Researcher: The target is a thioredoxin from flowering plants (Mesangiospermae): MGANFSMVESESGPSRVVIDFSATWCGPCQFIEPTFKELSSKYTNVDFVKIDVDELEAVAQEFAVEAMPTFIFVKKGKVVDKVVGARKDELQTKIEKHRT

The starting nanobody, numbered sequentially along its chain, is: EVQLVESGGGLVQAGGSLRLFCAASGFTLSSYAMAWLRQAPGKRREWVALIFRSGSAFYADSVKDRFTISRDNAKNTVSLQMNSLKPEDTAIYFCARLGATEPFLWGQGTQVTVSS

Here is the predicted structure of the unmutated complex.
């Protein structure tokens, strides 16, 4: 069961979200972190959020995160896609797919 | 100094309501996703609600339809409206800041106690 969603429209801030579920002990997470930072500077109309699964274990469970890193794509309050693993090209491709 | 300060906690009877506030200082709240977490005695810290910069919000199943997270970027605050409170909602409630690359930041928490 994924997280329950409440659709709240805002007149400010980006309506697209990419959530990076990560851990400090995770080598692949460290590998892709510079790419995540670069993408967050490039796509300023997308909200990039890093969640440390050790700090927020219950959130990771709610989004059914089973491996790190996992990137969850949210559009207008709904999960629309995900990328499992440090897959840089897939991450950018899916950001482009969902940013409009 | 960058910090979050929670307020509005207290003692309330079951079925009652409380509104929590989180004041941010040293940074612009509108640039970050924000969350409320809680921790009851002897239990793991759990997620309550998450609000993105857009105002889109997500809630844990246990609080859905009873709690509402809101942000007021002009006042640099986040709030949590808690209705239909249950004894199981008794906990210390923490406000948290979530960034793309910045460290996870929490406040000191505010105690909510719901009596039966």
């Amino acid at each position: 069961m994924g997280a329950n969603f409440s659709m709240v429209e805002s007149e400010s801030g980006p309506s697209r979200v990419v959530i990076d579920f990560s851990a400090t002990w995770c080598g692949p997470c460290q590998f892709i972190e510079p790419t995540f930072k670069e993408l967050s500077s490039k796509y300023t109309n997308v909200d990039f959020v890093k969640i440390d699964v050790d700090e927020l274990e219950a959130v990771a469970q709610e989004f059914a995160v089973e491996a790190m890193p996992t990137f969850i794509f949210v559009k207008k309050g709904k999960v629309v896609d995900k990328v499992v693993g440090a897959r840089k090209d897939e991450l950018q491709t899916k950001i482009e797919k969902h940013r409009t | 100094e960058v910090q979050l300060v929670e307020s509005g906690g207290g003692l309330v009877q079951a079925g009652g309501s409380l509104r929590l506030f989180c004041a941010a200082s040293g940074f612009t709240l509108s640039s970050y996703a924000m969350a409320w977490l809680r921790q009851a005695p002897g239990k793991r810290r759990e997620w309550v609600a998450l609000i993105f910069r857009s105002g889109s919000a997500f809630y844990a199943d246990s609080v859905k339809d009873r709690f509402t997270i809101s942000r007021d970027n002009a006042k640099n605050t986040v709030s949590l409206q808690m209705n239909s409170l249950k004894p199981e909602d008794t906990a210390i409630y923490f406000c948290a800041r979530l960034g793309a690359t910045e460290p996870f930041l929490w406040g000191q928490g505010t105690q909510v106690t719901v009596s039966s």

Modeller: All structures and outcomes here are computed predictions, not measurements.

Researcher: After Ser54Asn + Phe58Leu + Gly99Ser, is the binder predicted to attach better?

Modeller: No, about as before, so the starting design remains the reference. In CDR2, Ser54 hydrogen-bonds to the target's Ser10 and Pro14, whereas Asn54 only grazes that loop. Leu58 keeps the target's Phe5 and trades Val74 for Met7. In CDR3, Ser99 preserves the backbone pairing with the target's Lys50. The binder's Arg53 gains a salt bridge to Asp47 but leaves Pro14, so gains and losses may cancel.

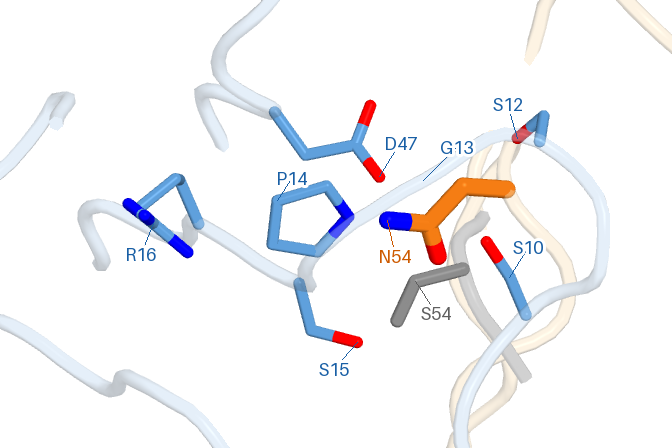
Ser54Asn near the target's Ser10, Pro14 and Asp47, with the old side chain gray, the new one orange and target residues blue. The close-ups each come from a single predicted structure, whose polar contacts are dashed; the text counts only contacts that most of the models share.

Researcher: What does Gly55Pro + Gly99Leu + Ala100Pro do to predicted affinity?

Modeller: It falls sharply, and the mutant has no reliable pose. In the reference, CDR2's Gly55 lies loosely by the target's Val8 and Ser10, Gly99 pairs with Lys50, and Ala100 rests on Phe48. Proline restricts the backbone and leucine adds bulk, so either loop could be distorted.

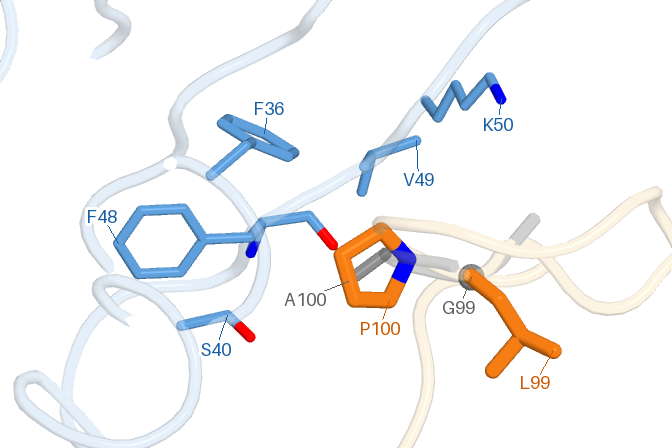
Ala100Pro and Gly99Leu with the target's Phe36, Phe48 and Lys50.

Researcher: Does Ser56Lys + Ala57Thr + Phe58Leu improve modelled affinity?

Modeller: No, it drops steeply, with no convincing placement of the binder. This CDR2 stretch normally brushes the target's Val8 through Ser56, pairs backbones with Ser6 through Ala57, and covers Phe5 and Val74 with Phe58. Leu58 was tolerated earlier, which casts suspicion on the charged Lys56, the branched Thr57 or the combination.

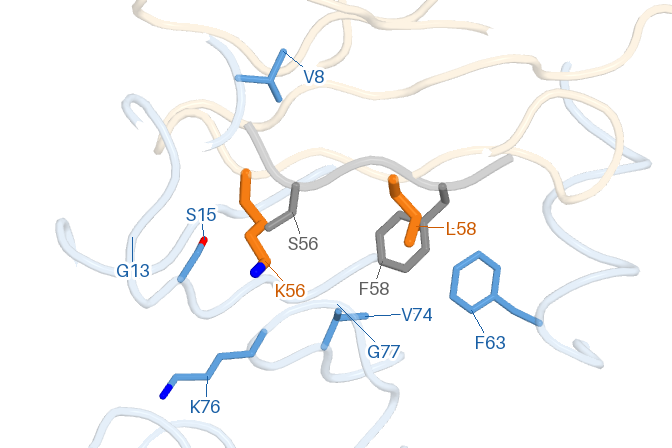
Ser56Lys and Phe58Leu near the target's Val8, Phe63 and Val74.

Researcher: With Arg53Tyr + Tyr59Trp, is attachment expected to improve?

Modeller: No, it is predicted to be much weaker, and the pose is uncertain. In the reference's CDR2, Arg53 lies against the target's Pro14 and Asp47, and Tyr59 against Ser6. Tyrosine removes a positive charge beside an acid and tryptophan needs more room; either might be responsible.

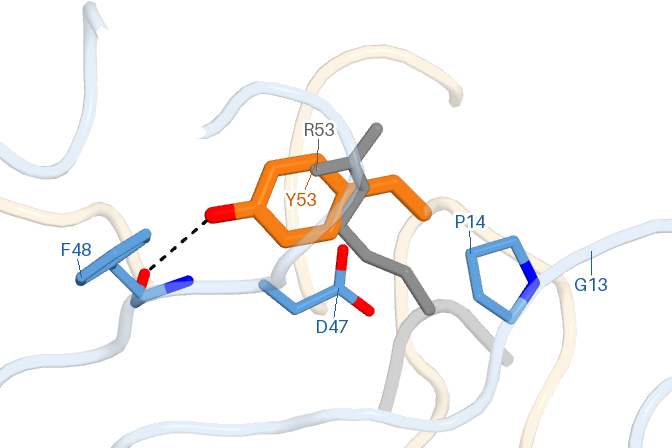
Arg53Tyr beside the target's Pro14 and Asp47.

Researcher: How does predicted affinity respond to Phe58Lys + Ala100Pro?

Modeller: It falls. Lys58 keeps the target's Phe5, loses Val74, reaches Phe63 and forms a salt bridge with Glu62. Pro100 adds the target's Phe36 and Ser40 to the Phe48 that alanine touched. The extra contacts don't explain the loss, though placing a charge among aromatic rings or stiffening CDR3 may be costly.

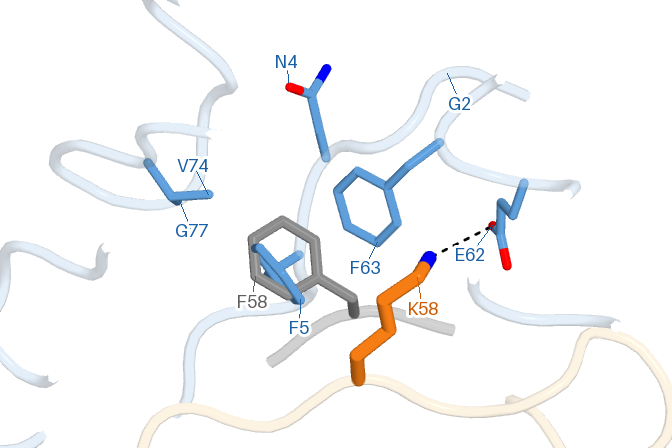
Phe58Lys among the target's Phe5, Glu62 and Phe63.

Researcher: Is Arg53Asn + Thr101Ala predicted to improve affinity?

Modeller: No, it drops a long way. Asn53 still touches the target's Asp47, but loses the backbone hydrogen bond to it and the packing on Pro14. In CDR3, Ala101 keeps threonine's contact with the target's Lys37 and adds Glu33. The visible losses are at 53, suggesting that arginine's reach and charge matter, although neither change is isolated.

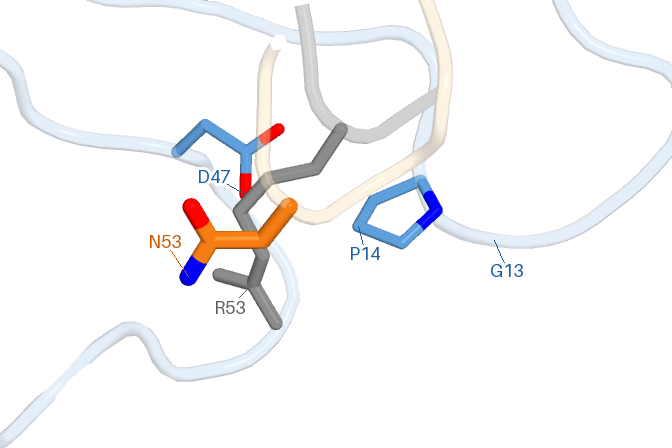
Arg53Asn with the target's Gly13, Pro14 and Asp47.

Researcher: After Ser54Asn + Phe58Leu + Tyr59Met, does the modelled binder attach better?

Modeller: Yes, it does, and this mutant becomes the reference. Asn54 gives up serine's bond to the target's Ser10, but packs against Pro14 while hydrogen-bonding to its backbone. Leu58 leaves Val74 and settles among the target's Ala3, Asn4, Phe5 and Phe63. Met59 only skims Asn4, where tyrosine lay on Ser6, and the binder's Phe52 now reaches Phe5. Asn54 and Leu58 brought no gain alongside Ser99 and Tyr59, so the benefit seems to depend on the combination.

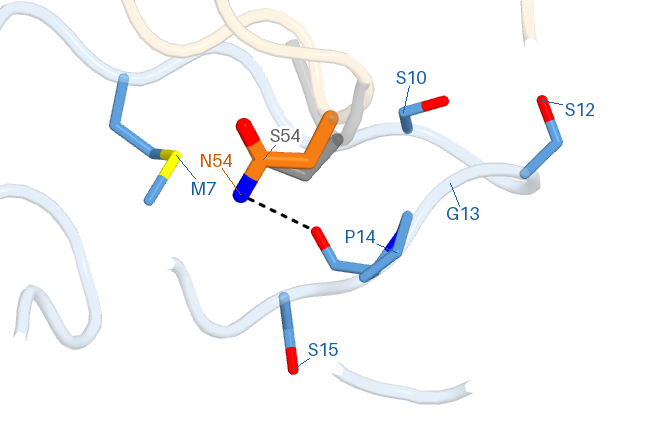
Ser54Asn by the target's Ser10, Gly13 and Pro14.

Researcher: What happens to predicted affinity with Ser31Asn + Gly99Ser + Phe104Ser?

Modeller: It rises, and all three changes enter the reference. Position 31 in CDR1 has no lasting target contact either way, and Ser99 keeps the backbone pairing with the target's Lys50. In CDR3, Phe104 lay against the target's Glu55 and Leu56, while Ser104 hydrogen-bonds to Glu55. A hydroxyl plausibly suits that carboxylate better than a nonpolar ring does, but the credit belongs to the set.

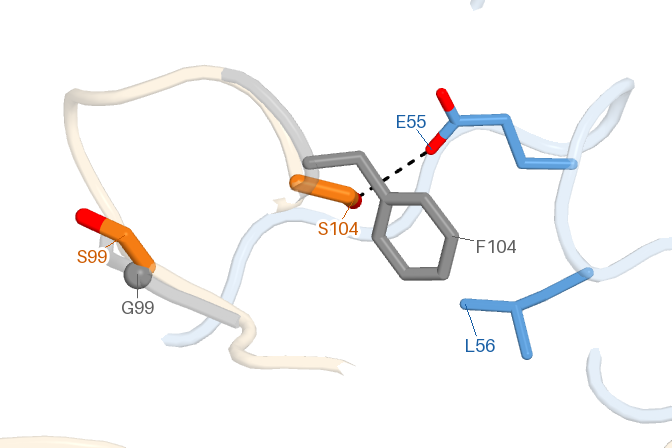
Gly99Ser and Phe104Ser with the target's Glu55 and Leu56.

Researcher: Does Phe52Asp + Arg53Val improve computed affinity?

Modeller: No, it drops heavily, and no dependable pose emerges. Phe52 in CDR2 normally covers the target's Val17, Ile19 and Val49, a hydrophobic patch on its strands. Aspartate would bring a charge onto that patch, while valine would remove arginine's long reach along Pro14 and Asp47. Both look unfavorable.

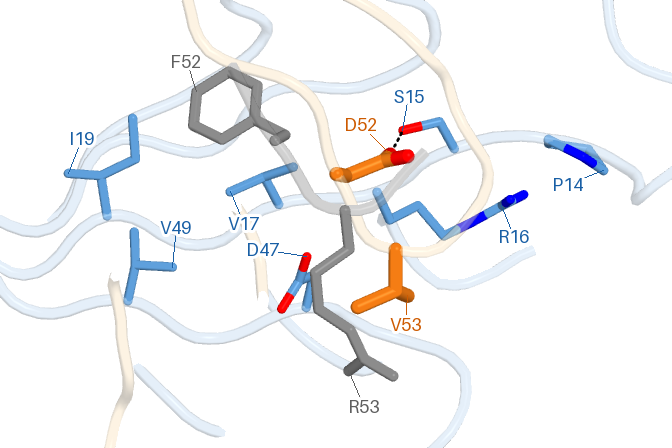
Phe52Asp and Arg53Val near the target's Val17, Ile19, Asp47 and Val49.

Researcher: With Leu50Asp + Arg53Ser + Ser56Gly, is the binder expected to attach better?

Modeller: No, far less well, without a trustworthy predicted pose. In the reference's CDR2, Leu50 only just reaches the target's Ile51, and Ser56 its Met7 and Val8. Arg53 is the substantial contact being replaced, but an acid near Ile51 or a floppier loop could also hurt.

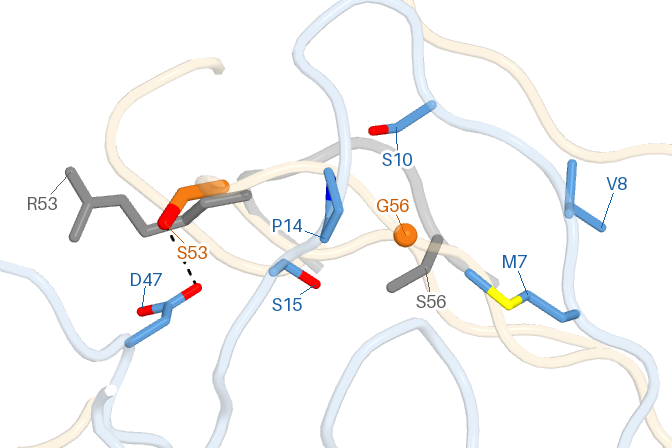
Arg53Ser and Ser56Gly near the target's Met7, Val8, Pro14 and Asp47.

Researcher: Describe the effect of Ser56Phe + Ala57Thr + Ser99Gly on predicted affinity.

Modeller: It falls. Phe56 turns a glancing contact into packing on the target's Phe5, Met7, Val74 and Gly77. Thr57 keeps the backbone pairing with Ser6 and adds a hydrogen bond there, and Gly99 still pairs with Lys50. Elsewhere, the binder's Thr101 gains contacts, but Asn54 leaves the target's Gly13 and Ala100 leaves Phe36. The contacts give no clear reason for the decline.

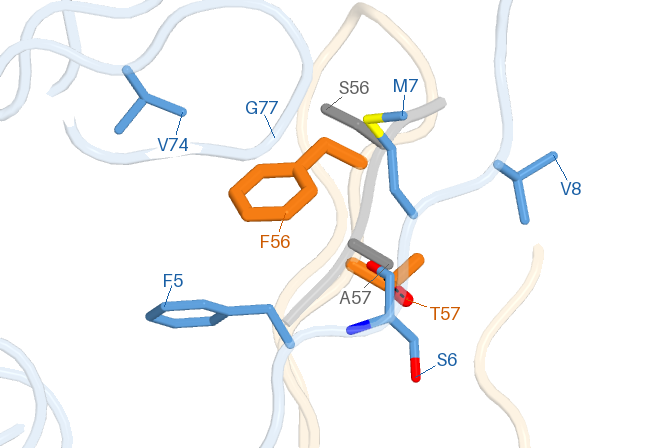
Ser56Phe and Ala57Thr with the target's Phe5, Ser6, Met7 and Val74.

Researcher: Is affinity predicted to improve with Phe52Trp + Asn54Asp + Thr101His?

Modeller: No, it drops sharply, and the binder shifts. Trp52 keeps the target's Val17 and Ile19 but loses Val49. Asp54 moves from Gly13 and Pro14 to Ser15, losing its hydrogen bond; unlike asparagine, aspartate has no side-chain donor. His101 retains the target's Lys37 and bonds to Ser40. The binder's Ala33 also leaves Val49, and Ala57 no longer pairs with Ser6. The larger ring may be displacing CDR2.

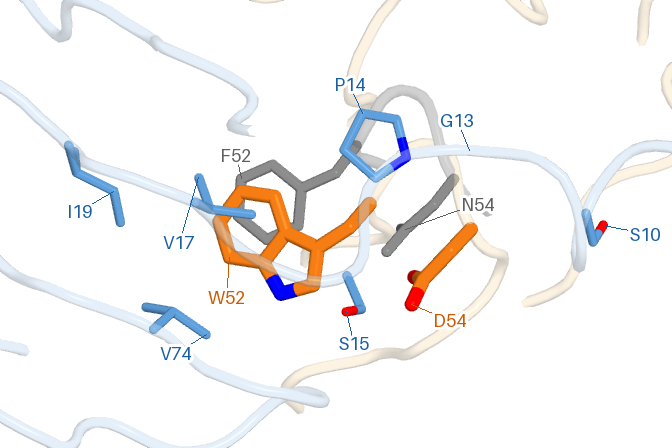
Asn54Asp and Phe52Trp near the target's Pro14, Ser15, Val17 and Ile19.

Researcher: After Leu58Ala + Ser99Thr + Ala100Ser, is predicted attachment better?

Modeller: No, it is much worse. Ala58 touches the target's Met7 instead of Phe5 and Phe63. Thr99 keeps the Lys50 pairing, while the more polar Ser100 holds Phe48 but loses Phe36. The pose moves, and the binder's Ala57 pairs with the target's Val8 instead of Ser6. Alanine may be too small to hold that segment in register.

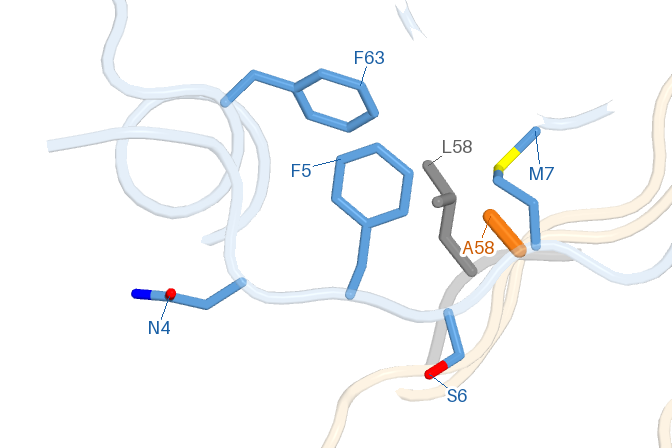
Leu58Ala with the target's Phe5, Met7 and Phe63.

Researcher: How does predicted affinity change with Tyr32His + Ser104Thr?

Modeller: It rises, making this the new reference. Neither tyrosine nor histidine at 32 in CDR1 makes a persistent target contact, and Thr104 hydrogen-bonds to the target's Glu55 as serine did. The contacts don't account for the gain; a subtle effect on loop shape is possible.

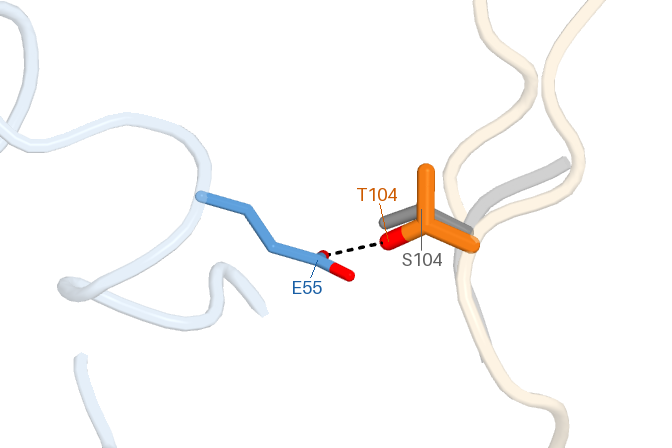
Ser104Thr beside the target's Glu55.

Researcher: Does Phe52Tyr + Leu58Tyr improve modelled affinity?

Modeller: No, it drops greatly, and the pose shifts. Tyr52 keeps the target's Val17 and meets Asp47, but loses Phe5, Ile19 and Val49. Tyr58 stays on Phe5 but leaves Ala3, Glu62 and Phe63 for Met7, Val74 and Gly77, with a hydrogen bond to Ser15. The hydroxyls may fit poorly at these largely nonpolar sites, favoring a different arrangement.

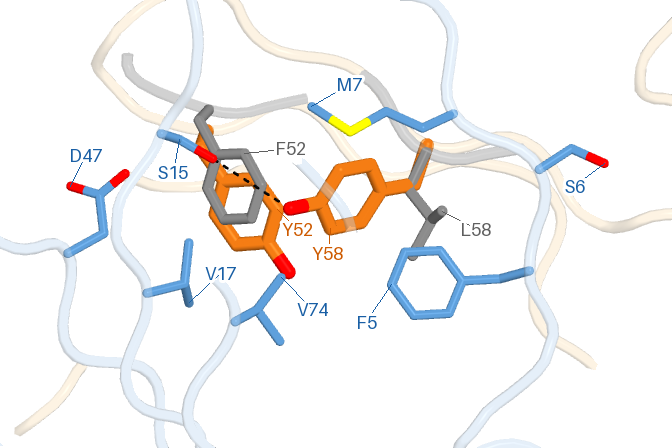
Leu58Tyr and Phe52Tyr near the target's Phe5, Ser15, Val17 and Asp47, with the old binder laid onto the new pose.

Researcher: With Phe52Arg + Gly55Lys + Thr104Lys, is the binder predicted to attach better?

Modeller: No, far less well, and its position is unresolved. Lysine at 55 or 104 might seem suited to the target's nearby Glu9 or Glu55. However, the mutant also puts a charge where Phe52 covers the hydrophobic patch, and gives up glycine's flexibility and threonine's hydroxyl. Any of these could contribute.

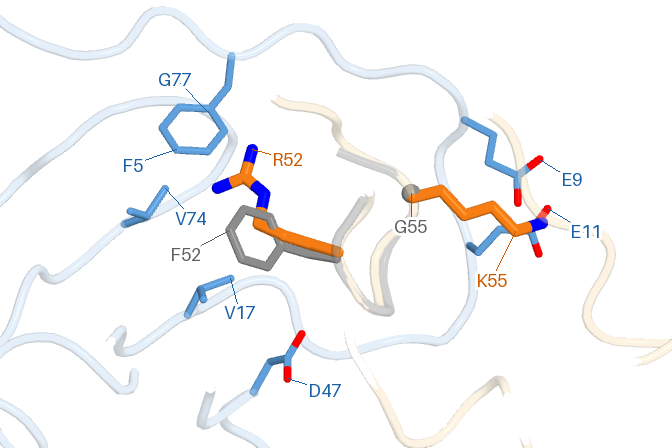
Phe52Arg and Gly55Lys near the target's Phe5, Glu9 and Val17, with the mutant laid onto the earlier design's pose.

Researcher: What does Leu58Phe + Thr101Asn do to predicted affinity?

Modeller: It falls, so the reference stands. Phe58 keeps leucine's contacts with the target's Ala3, Phe5, Glu62 and Phe63 and adds Asn4. Asn101 stays against Lys37, and the binder's Asn54 gains a backbone hydrogen bond to Ser10. These contacts leave the decline unexplained.

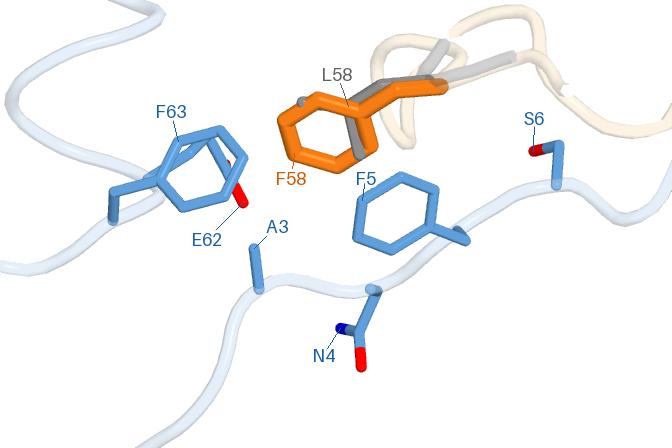
Leu58Phe among the target's Ala3, Phe5, Glu62 and Phe63.

Researcher: Which design is best overall?

Modeller: The one carrying Ser31Asn + Tyr32His + Ser54Asn + Phe58Leu + Tyr59Met + Gly99Ser + Phe104Thr. It is predicted to bind far better than the start, with a confidently modelled interface.

Its sequence is: EVQLVESGGGLVQAGGSLRLFCAASGFTLSNHAMAWLRQAPGKRREWVALIFRNGSALMADSVKDRFTISRDNAKNTVSLQMNSLKPEDTAIYFCARLSATEPTLWGQGTQVTVSS

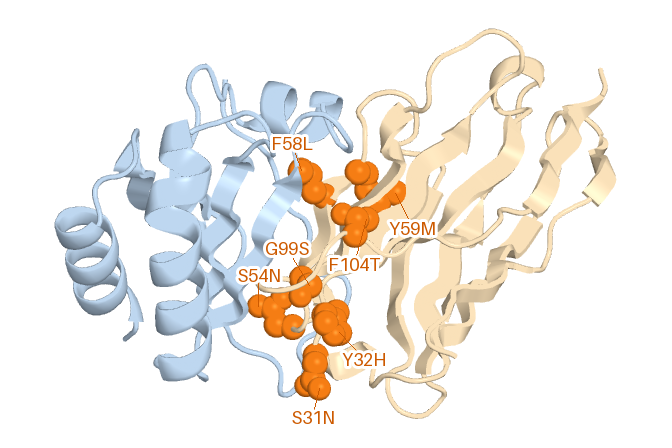
The whole final complex, with the target pale blue, the binder pale orange and side chains that differ from the start as orange spheres.

Researcher: What does this target want from a binder?

Modeller: The predictions favor a nonpolar center built around CDR2. The binder's Phe52 covers the target's Phe5, Val17, Ile19 and Val49, with Ala33 and Leu98 also on Val49 and framework Trp47 on Ala58 and Val59. A medium-sized hydrophobic residue, leucine, suits binder position 58 beside the target's Phe5 and Phe63, and a small alanine at 100 fits against Phe36 and Phe48.

Around that center, they favor a long, positive Arg53 by the target's Asp47, a neutral hydrogen-bonding residue at 54 by Pro14, Thr101 against Lys37, and a small hydroxyl side chain at 104 for Glu55. The binder's backbone at 57 should stay paired with the target's Ser6.

They disfavor replacing Phe52 or Arg53: every mutant that did so fared far worse, though always with other changes present. Mutants with proline in these loops, added charges in CDR2 or bulk at 56 also lost ground. Extra contacts alone are a poor guide, since several mutants gained them while predicted affinity fell.